Minibinder design against a cyanobacterial glyoxalase-family protein

The binder covered a mostly helical surface of the target, a glyoxalase/bleomycin resistance protein/dioxygenase from Cyanophyceae. Hydrophobic side chains lay in the middle of this surface, with acidic residues and loops toward one end and a further helix at the other. All structures and changes in binding described here were computed, and none was measured in the lab.

Target sequence: MWLKAIDHIQVTSTPDLETAMLFFYGQALGLAEIPKPASLSAVGAWYQLGNTQVHIATETEIHNAQSRRHIAFEVENLETFRQHLQNLKVEIIPDRQPLANCDRFYLRDPAGNRIEILELKTDIRST

Starting design, a 64-residue minibinder: GVEDMTEAELRREIRAVFRTMGRLWKKQSEGTLTPADAAELARAEARLEALDRELKRKQRASRQ

Here is the predicted structure of the unmutated complex.
Amino acid sequence: MWLKAIDHIQVTSTPDLETAMLFFYGQALGLAEIPKPASLSAVGAWYQLGNTQVHIATETEIHNAQSRRHIAFEVENLETFRQHLQNLKVEIIPDRQPLANCDRFYLRDPAGNRIEILELKTDIRST
Amino acid sequence: GVEDMTEAELRREIRAVFRTMGRLWKKQSEGTLTPADAAELARAEARLEALDRELKRKQRASRQ
């Protein structure tokens, strides 16, 4: 097989939303920031999640809010994470098309990027 | 003031303020936020706003 893994995912923001984006990914989602190479711009940030990185970059113009493109993050406990996000006043967008194998909800980050948050259901609880 | 800070200094300070706010919001979610903590959070929010406003001002100036 030629491909081994997803090395990283990049989401974009306008420059005026950069600070809100960094707070969202670093604090609200709790991703660990990692250093960017010194040869690259200090704008944005890189975060580590397992073996994959999330990169925040800026663009002059974005159309994220009109897009269905998204990253899906798996969590250990969906309801605990939902409560954490609600305490931070992050809007929760309910799942309107339930799946048999997971529970999920959606978010929009400050730049409008769509995010799916899911917890896989265990076989023990399946009917 | 913040007007004298470089972009690099502003970015470092913003991250420091993030860590303070993250710590206090965790206490809020756990129900352990004291009145002193709430005052600290309010000051951190105000500090972040000032830092971010100055960073944006410097970014706009550098794009000319």

The binder's first helix supplied most of the starting interface. Its R11 and R15 formed salt bridges with target E18 and E33, while its F18, M21 and W25 gathered around target F23. From the second helix, D52, K56 and Q59 hydrogen-bonded to target T19, D16 and E18, respectively. Every substitution below was made in the binder, on the running best at the time.

Candidate 1. Judged against the starting design, Q28→M conferred improved predicted binding. The glutamine, on the first helix, had only grazed target N87, and the methionine grazed both N87 and L88. Elsewhere, binder L48 settled against target T19, and binder R15 lost its packing on target E33. A nonpolar side chain may have suited the neighborhood of the leucine, although such light contacts explained little. Q28→M was carried forward.

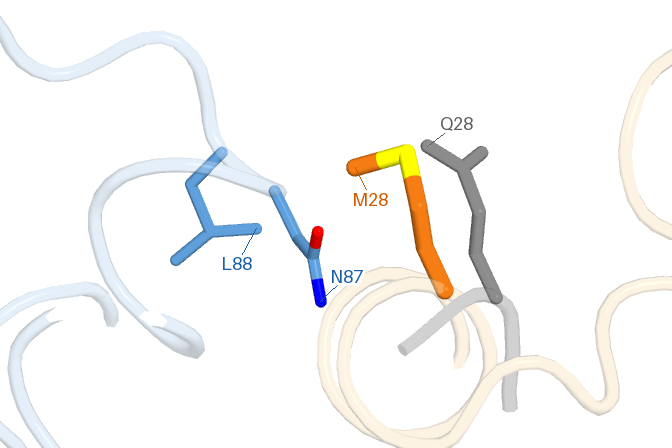
Q28→M beside target N87 and L88, with the old side chain in gray, the new one in orange and target residues in blue. Here and below, any dashes link polar atoms that lie close in one sampled model; some don't hold up in repeat predictions, and the text doesn't count them.

Candidate 2. Carrying R11→K and F18→L, the binder was predicted to bind more weakly than the running best. R11 had paired with target E18 and engaged the loop at A42 and V43, all of which the shorter lysine merely brushed. F18 had lain against target T19, L22, F23 and Q27, whereas leucine reached only L22 and F23. Binder M21 also left target F23. Either substitution could have caused the decline, and neither was kept.

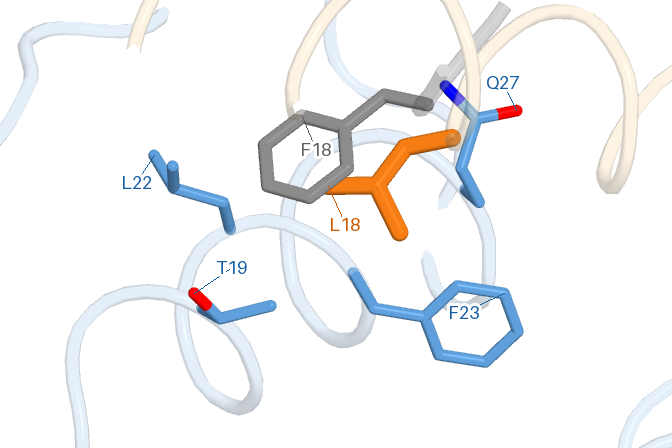
F18→L with target T19, L22, F23 and Q27.

Candidate 3. Binding after R11→M was predicted to be much weaker. The arginine had supplied a salt bridge to target E18 and a hydrogen bond to the backbone of target A42, and without it the binder could not be placed reliably. Methionine is long and flexible but uncharged, so this lone substitution suggested that the site needed arginine's guanidinium group as well as its reach. R11 stayed.

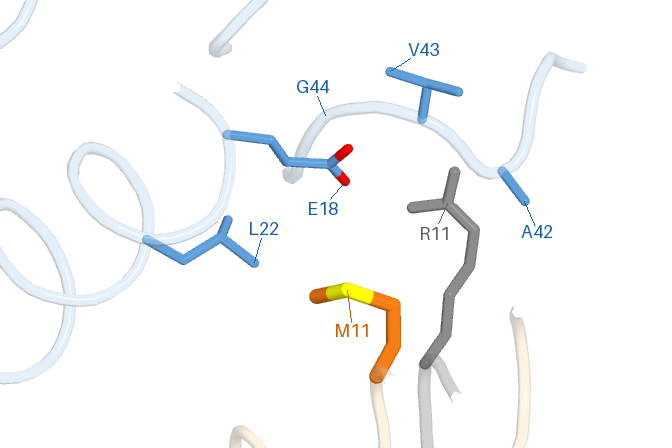
R11→M with target E18, L22, A42, V43 and G44.

Candidate 4. Relative to the running best, R11→V with M21→I greatly weakened the modelled association. Valine packed against target E18 and V43 but could not form a salt bridge. Isoleucine gave up the methionine's contact with target F23 and only skimmed Q27. The binder shifted on the surface, and its K56 came away from target D16. The lost charge was a plausible cause, though isoleucine may have contributed, and both were discarded.

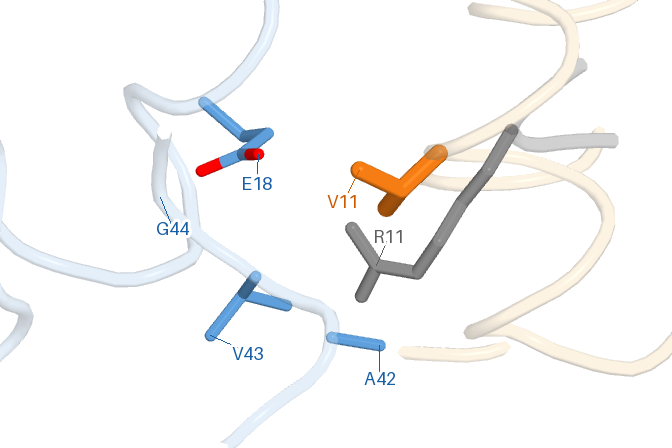
R11→V with target E18, A42, V43 and G44.

Candidate 5. Judged against the running best, F18→L with S29→A conferred diminished predicted binding. Leucine again held target L22 and F23 without reaching T19 or Q27, and binder M21 again lost F23. S29 had rested on target N87 with a backbone hydrogen bond, while alanine made no lasting contact. The resemblance to candidate 2 hinted that the smaller residue left the hydrophobic center underfilled, but F18→L was not tested alone. The pair was dropped.

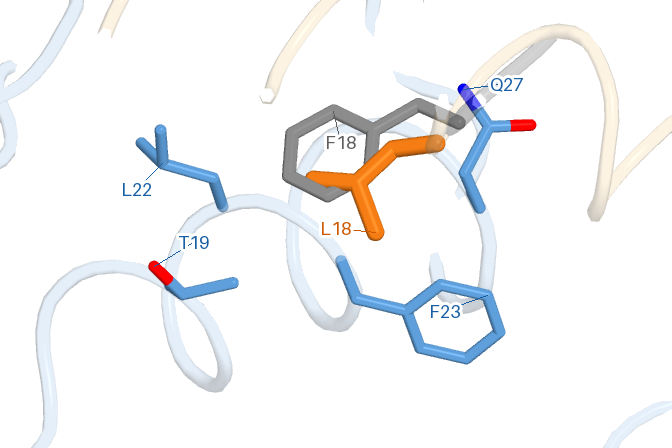
F18→L against target T19, L22, F23 and Q27.

Candidate 6. Carrying R15→K, the binder was expected to be a far weaker one than the running best. Lysine preserved the salt bridge to target E33 but lost the arginine's hydrogen bond to the backbone of target G44, and binder L48 left target T19. Positive charge alone was apparently insufficient. Arginine's broad head can serve a carboxylate and a backbone carbonyl together, which lysine did not manage in this setting. R15 was retained.

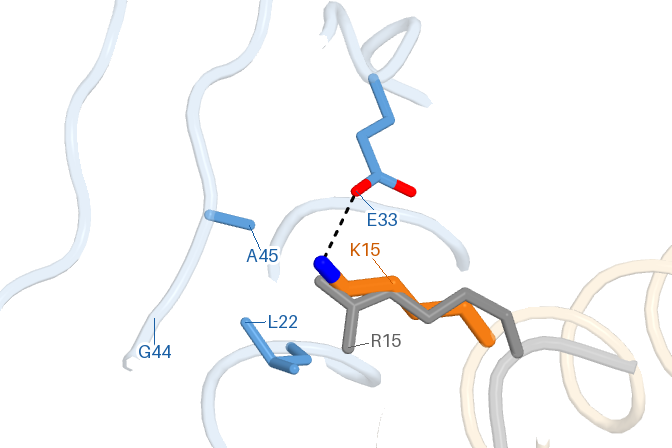
R15→K with target L22, E33, G44 and A45.

Candidate 7. Binding after M21→W and S29→D was predicted to be stronger. Where methionine had packed only on target F23, the larger tryptophan spread across F23, Q27 and L88. Aspartate exchanged the serine's contacts with target N87 for a hydrogen bond to H84, a natural partner for a carboxylate. Binder W25 traded target F23 for N87, and binder L48 lost target T19. The wider packing, the new hydrogen bond or both could have helped, and both substitutions entered the running best.

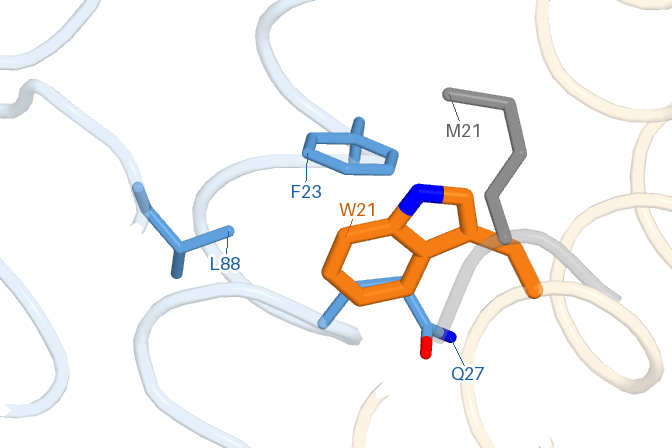
M21→W with target F23, Q27 and L88.

Candidate 8. Relative to the running best, R15→K, F18→L, P35→E and Q59→R together left the predicted association about the same. This time K15 both paired with target E33 and bonded to the G44 backbone, and it also packed on L22. L18 lay on target L22 and F23, with a backbone hydrogen bond to Q27. Position 35, on the second helix, had no steady contact before or after. R59 replaced the glutamine's bond to target E18 with packing on P15 and a salt bridge to D16.

Lysine at 15 and leucine at 18 were therefore tolerable in this combination, perhaps because the G44 bond survived and R59 offset other losses. The running best did not change.

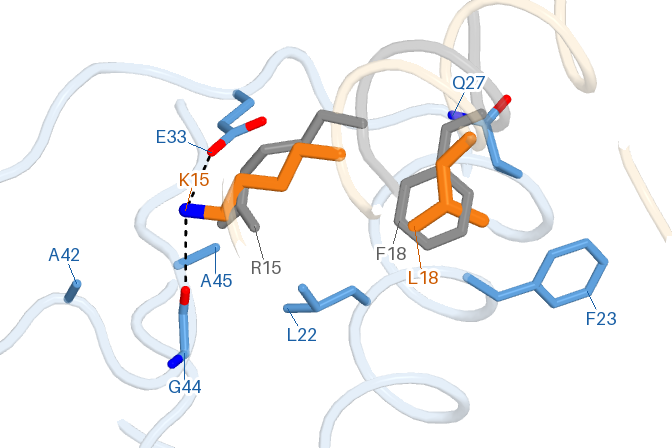
R15→K and F18→L with target L22, F23, Q27, E33, A42, G44 and A45.

Candidate 9. Judged against the running best, I14→L with F18→Y conferred sharply diminished predicted binding. I14 had lain at the fringe of target T19, next to the patch covered by binder F18. No dependable placement emerged for the variant. Tyrosine's hydroxyl may have been awkward in that largely nonpolar site, but an effect of the leucine could not be excluded. Neither was adopted.

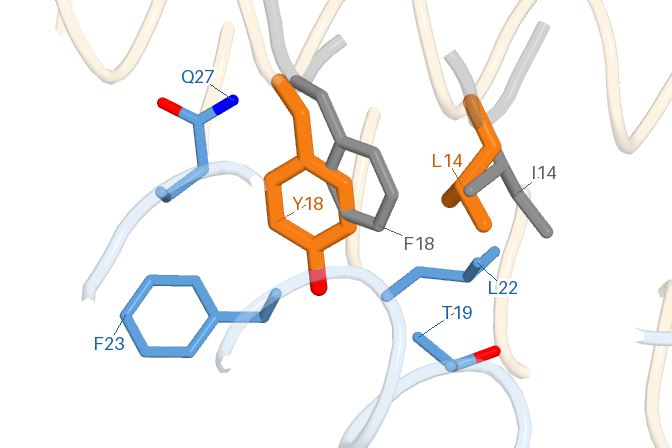
F18→Y and I14→L with target T19, L22, F23 and Q27.

Candidate 10. Carrying W21→I, G22→L, D52→N and K56→H, the binder was predicted to be far weaker than the running best, and its position on the target was uncertain. The substitutions removed the ring over target F23, Q27 and L88, added bulk where glycine had sat near target Q27, and altered the binder's hydrogen-bonding partners for target T19 and D16. With both helices changed, no single cause could be identified. The set was abandoned.

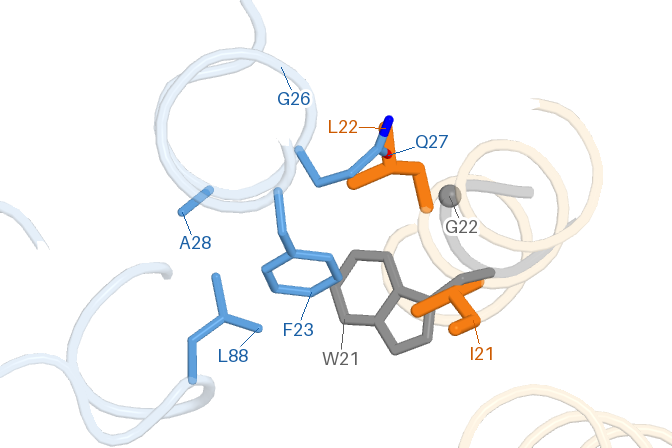
W21→I and G22→L, laid onto the earlier design's pose, with target F23, G26, Q27, A28 and L88.

Candidate 11. Binding after R11→E and F18→L was expected to be much weaker, and the modelled complex was unreliable. Glutamate put a negative charge where arginine had paired with target E18, and leucine shrank the side chain facing target L22 and F23. Since candidates with F18→L had otherwise fared less badly, the charge reversal was the likelier cause. Neither substitution was kept.

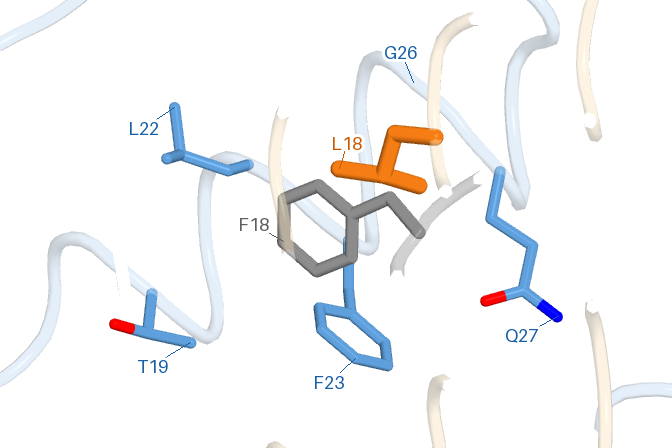
F18→L with target T19, L22, F23, G26 and Q27.

Candidate 12. Relative to the running best, R15→V, D29→E, L48→Q and D52→E severely weakened the predicted association, leaving no trustworthy pose. Valine could not reproduce the arginine's bonds to target E33 and G44. The glutamates lengthened side chains that had bonded to target H84 and T19, and glutamine put a polar group near target T19 and F23. Losing R15 might have been enough, but its share was not isolated. All were discarded.

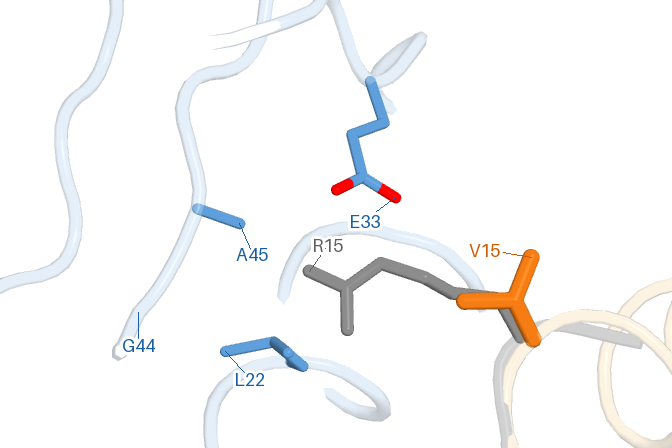
R15→V, laid onto the earlier design's pose, with target L22, E33, G44 and A45.

Candidate 13. Judged against the running best, R11→W, R15→N, L55→F and K56→M conferred greatly diminished predicted binding. The binder lost the arginines that had paired with target E18 and E33, along with the lysine beside target D16, and gained a ring near target E18 and T19. No convincing complex was found. Stripping so much positive charge from opposite an acidic surface was a likely reason, and the running best stood.

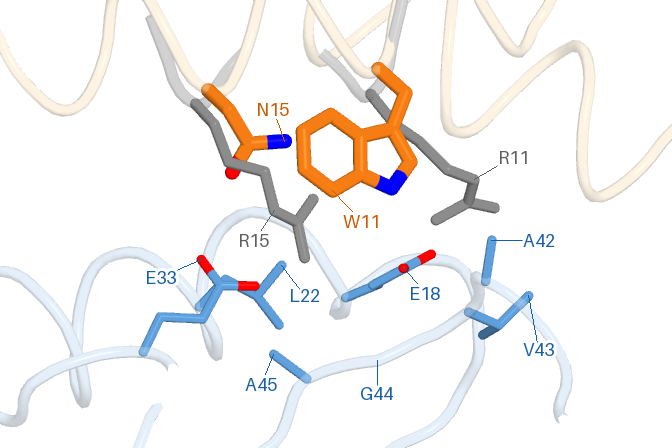
R11→W and R15→N, laid onto the earlier design's pose, with target E18, L22, E33, A42, V43, G44 and A45.

Candidate 14. Carrying F18→Y and D29→N, the binder was predicted to bind far more weakly than the running best. Tyrosine kept the phenylalanine's packing and added a backbone hydrogen bond with target Q27. Asparagine lost the bond to target H84 and only brushed N87. New contacts appeared elsewhere, including a salt bridge from binder R19 to target E33, so the contacts did not explain the size of the drop. A cost of burying the hydroxyl would fit candidate 9 too, but the lost carboxylate may also have mattered. Neither was carried forward.

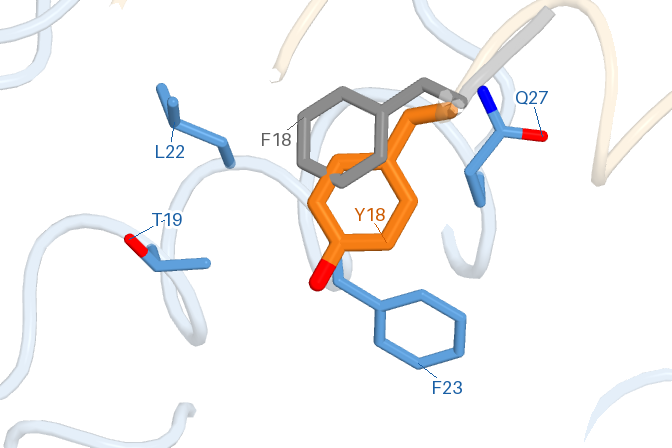
F18→Y with target T19, L22, F23 and Q27.

Candidate 15. Binding after W21→M, W25→Y, K56→Y and Q59→F was predicted to be stronger. Position 21 returned to methionine and packed only on target F23. Y25 kept the tryptophan's contact with target L88 and exchanged N87 for F23. Binder M28 now packed on target N87, and binder D29 bonded to both H84 and N87.

On the second helix, hydrogen bonds to target D16 and E18 gave way to packing, with Y56 against target P15 and D16 and F59 against P15. Aromatic rings stack well on proline, which may have contributed, although no substitution could be credited alone. All four were kept.

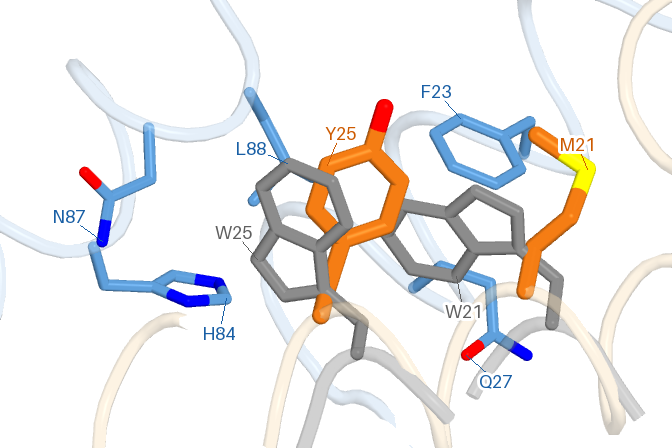
W25→Y and W21→M with target F23, Q27, H84, N87 and L88.

Candidate 16. Relative to the running best, R11→H, G22→L, L48→F and L55→Y greatly weakened the modelled association, and the binder's placement became uncertain. Histidine, shorter and mostly neutral, was a poor substitute for the arginine paired with target E18. The other substitutions added bulk near target Q27, T19 and E18, where they may have crowded the interface. None was retained.

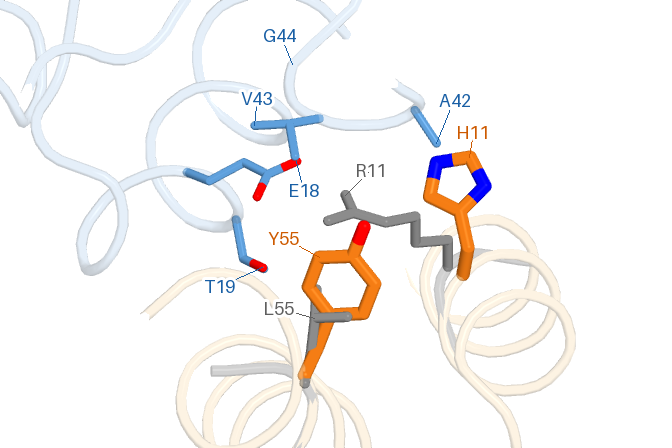
R11→H and L55→Y, laid onto the earlier design's pose, with target E18, T19, A42, V43 and G44.

Candidate 15 was the best design overall. It differed from the start by W25→Y, Q28→M, S29→D, K56→Y and Q59→F, and it was predicted to bind far better, through a confidently modelled interface.

Final design: GVEDMTEAELRREIRAVFRTMGRLYKKMDEGTLTPADAAELARAEARLEALDRELYRKFRASRQ

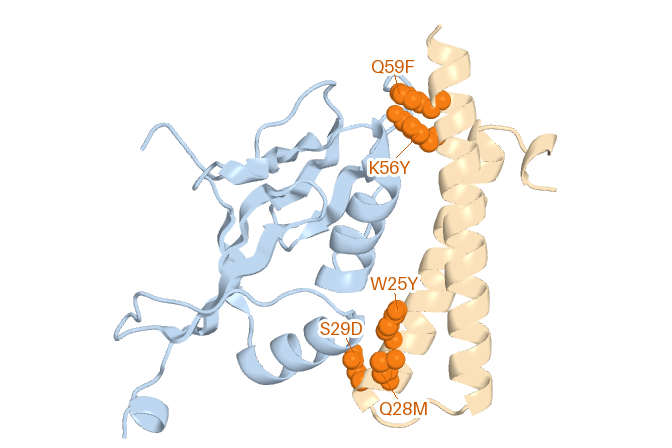
The final complex, with the target in pale blue, the binder in pale orange and side chains that differ from the start as orange spheres.

The predictions favored arginine at binder position 11, facing target E18 and the A42–V43 loop, and every candidate that replaced it fared worse. At 15 they favored a basic side chain bridging target E33 and the G44 backbone, which arginine did more dependably than lysine. In the center they favored phenylalanine at 18, over target T19, L22, F23 and Q27, with methionine or tryptophan at 21 and tyrosine or tryptophan at 25 covering target F23 and L88.

At the edges, the favored design had methionine at 28 and aspartate at 29 against target N87 and H84, L48 and D52 against target T19, and aromatic rings at 56 and 59 against target P15. Apart from methionine at 28, these edge choices were never tested singly. The predictions argued most clearly against removing either arginine. They also disfavored tyrosine at 18, isoleucine at 21, leucine at 22 and aromatic rings at 55, though each of those appeared only alongside other substitutions.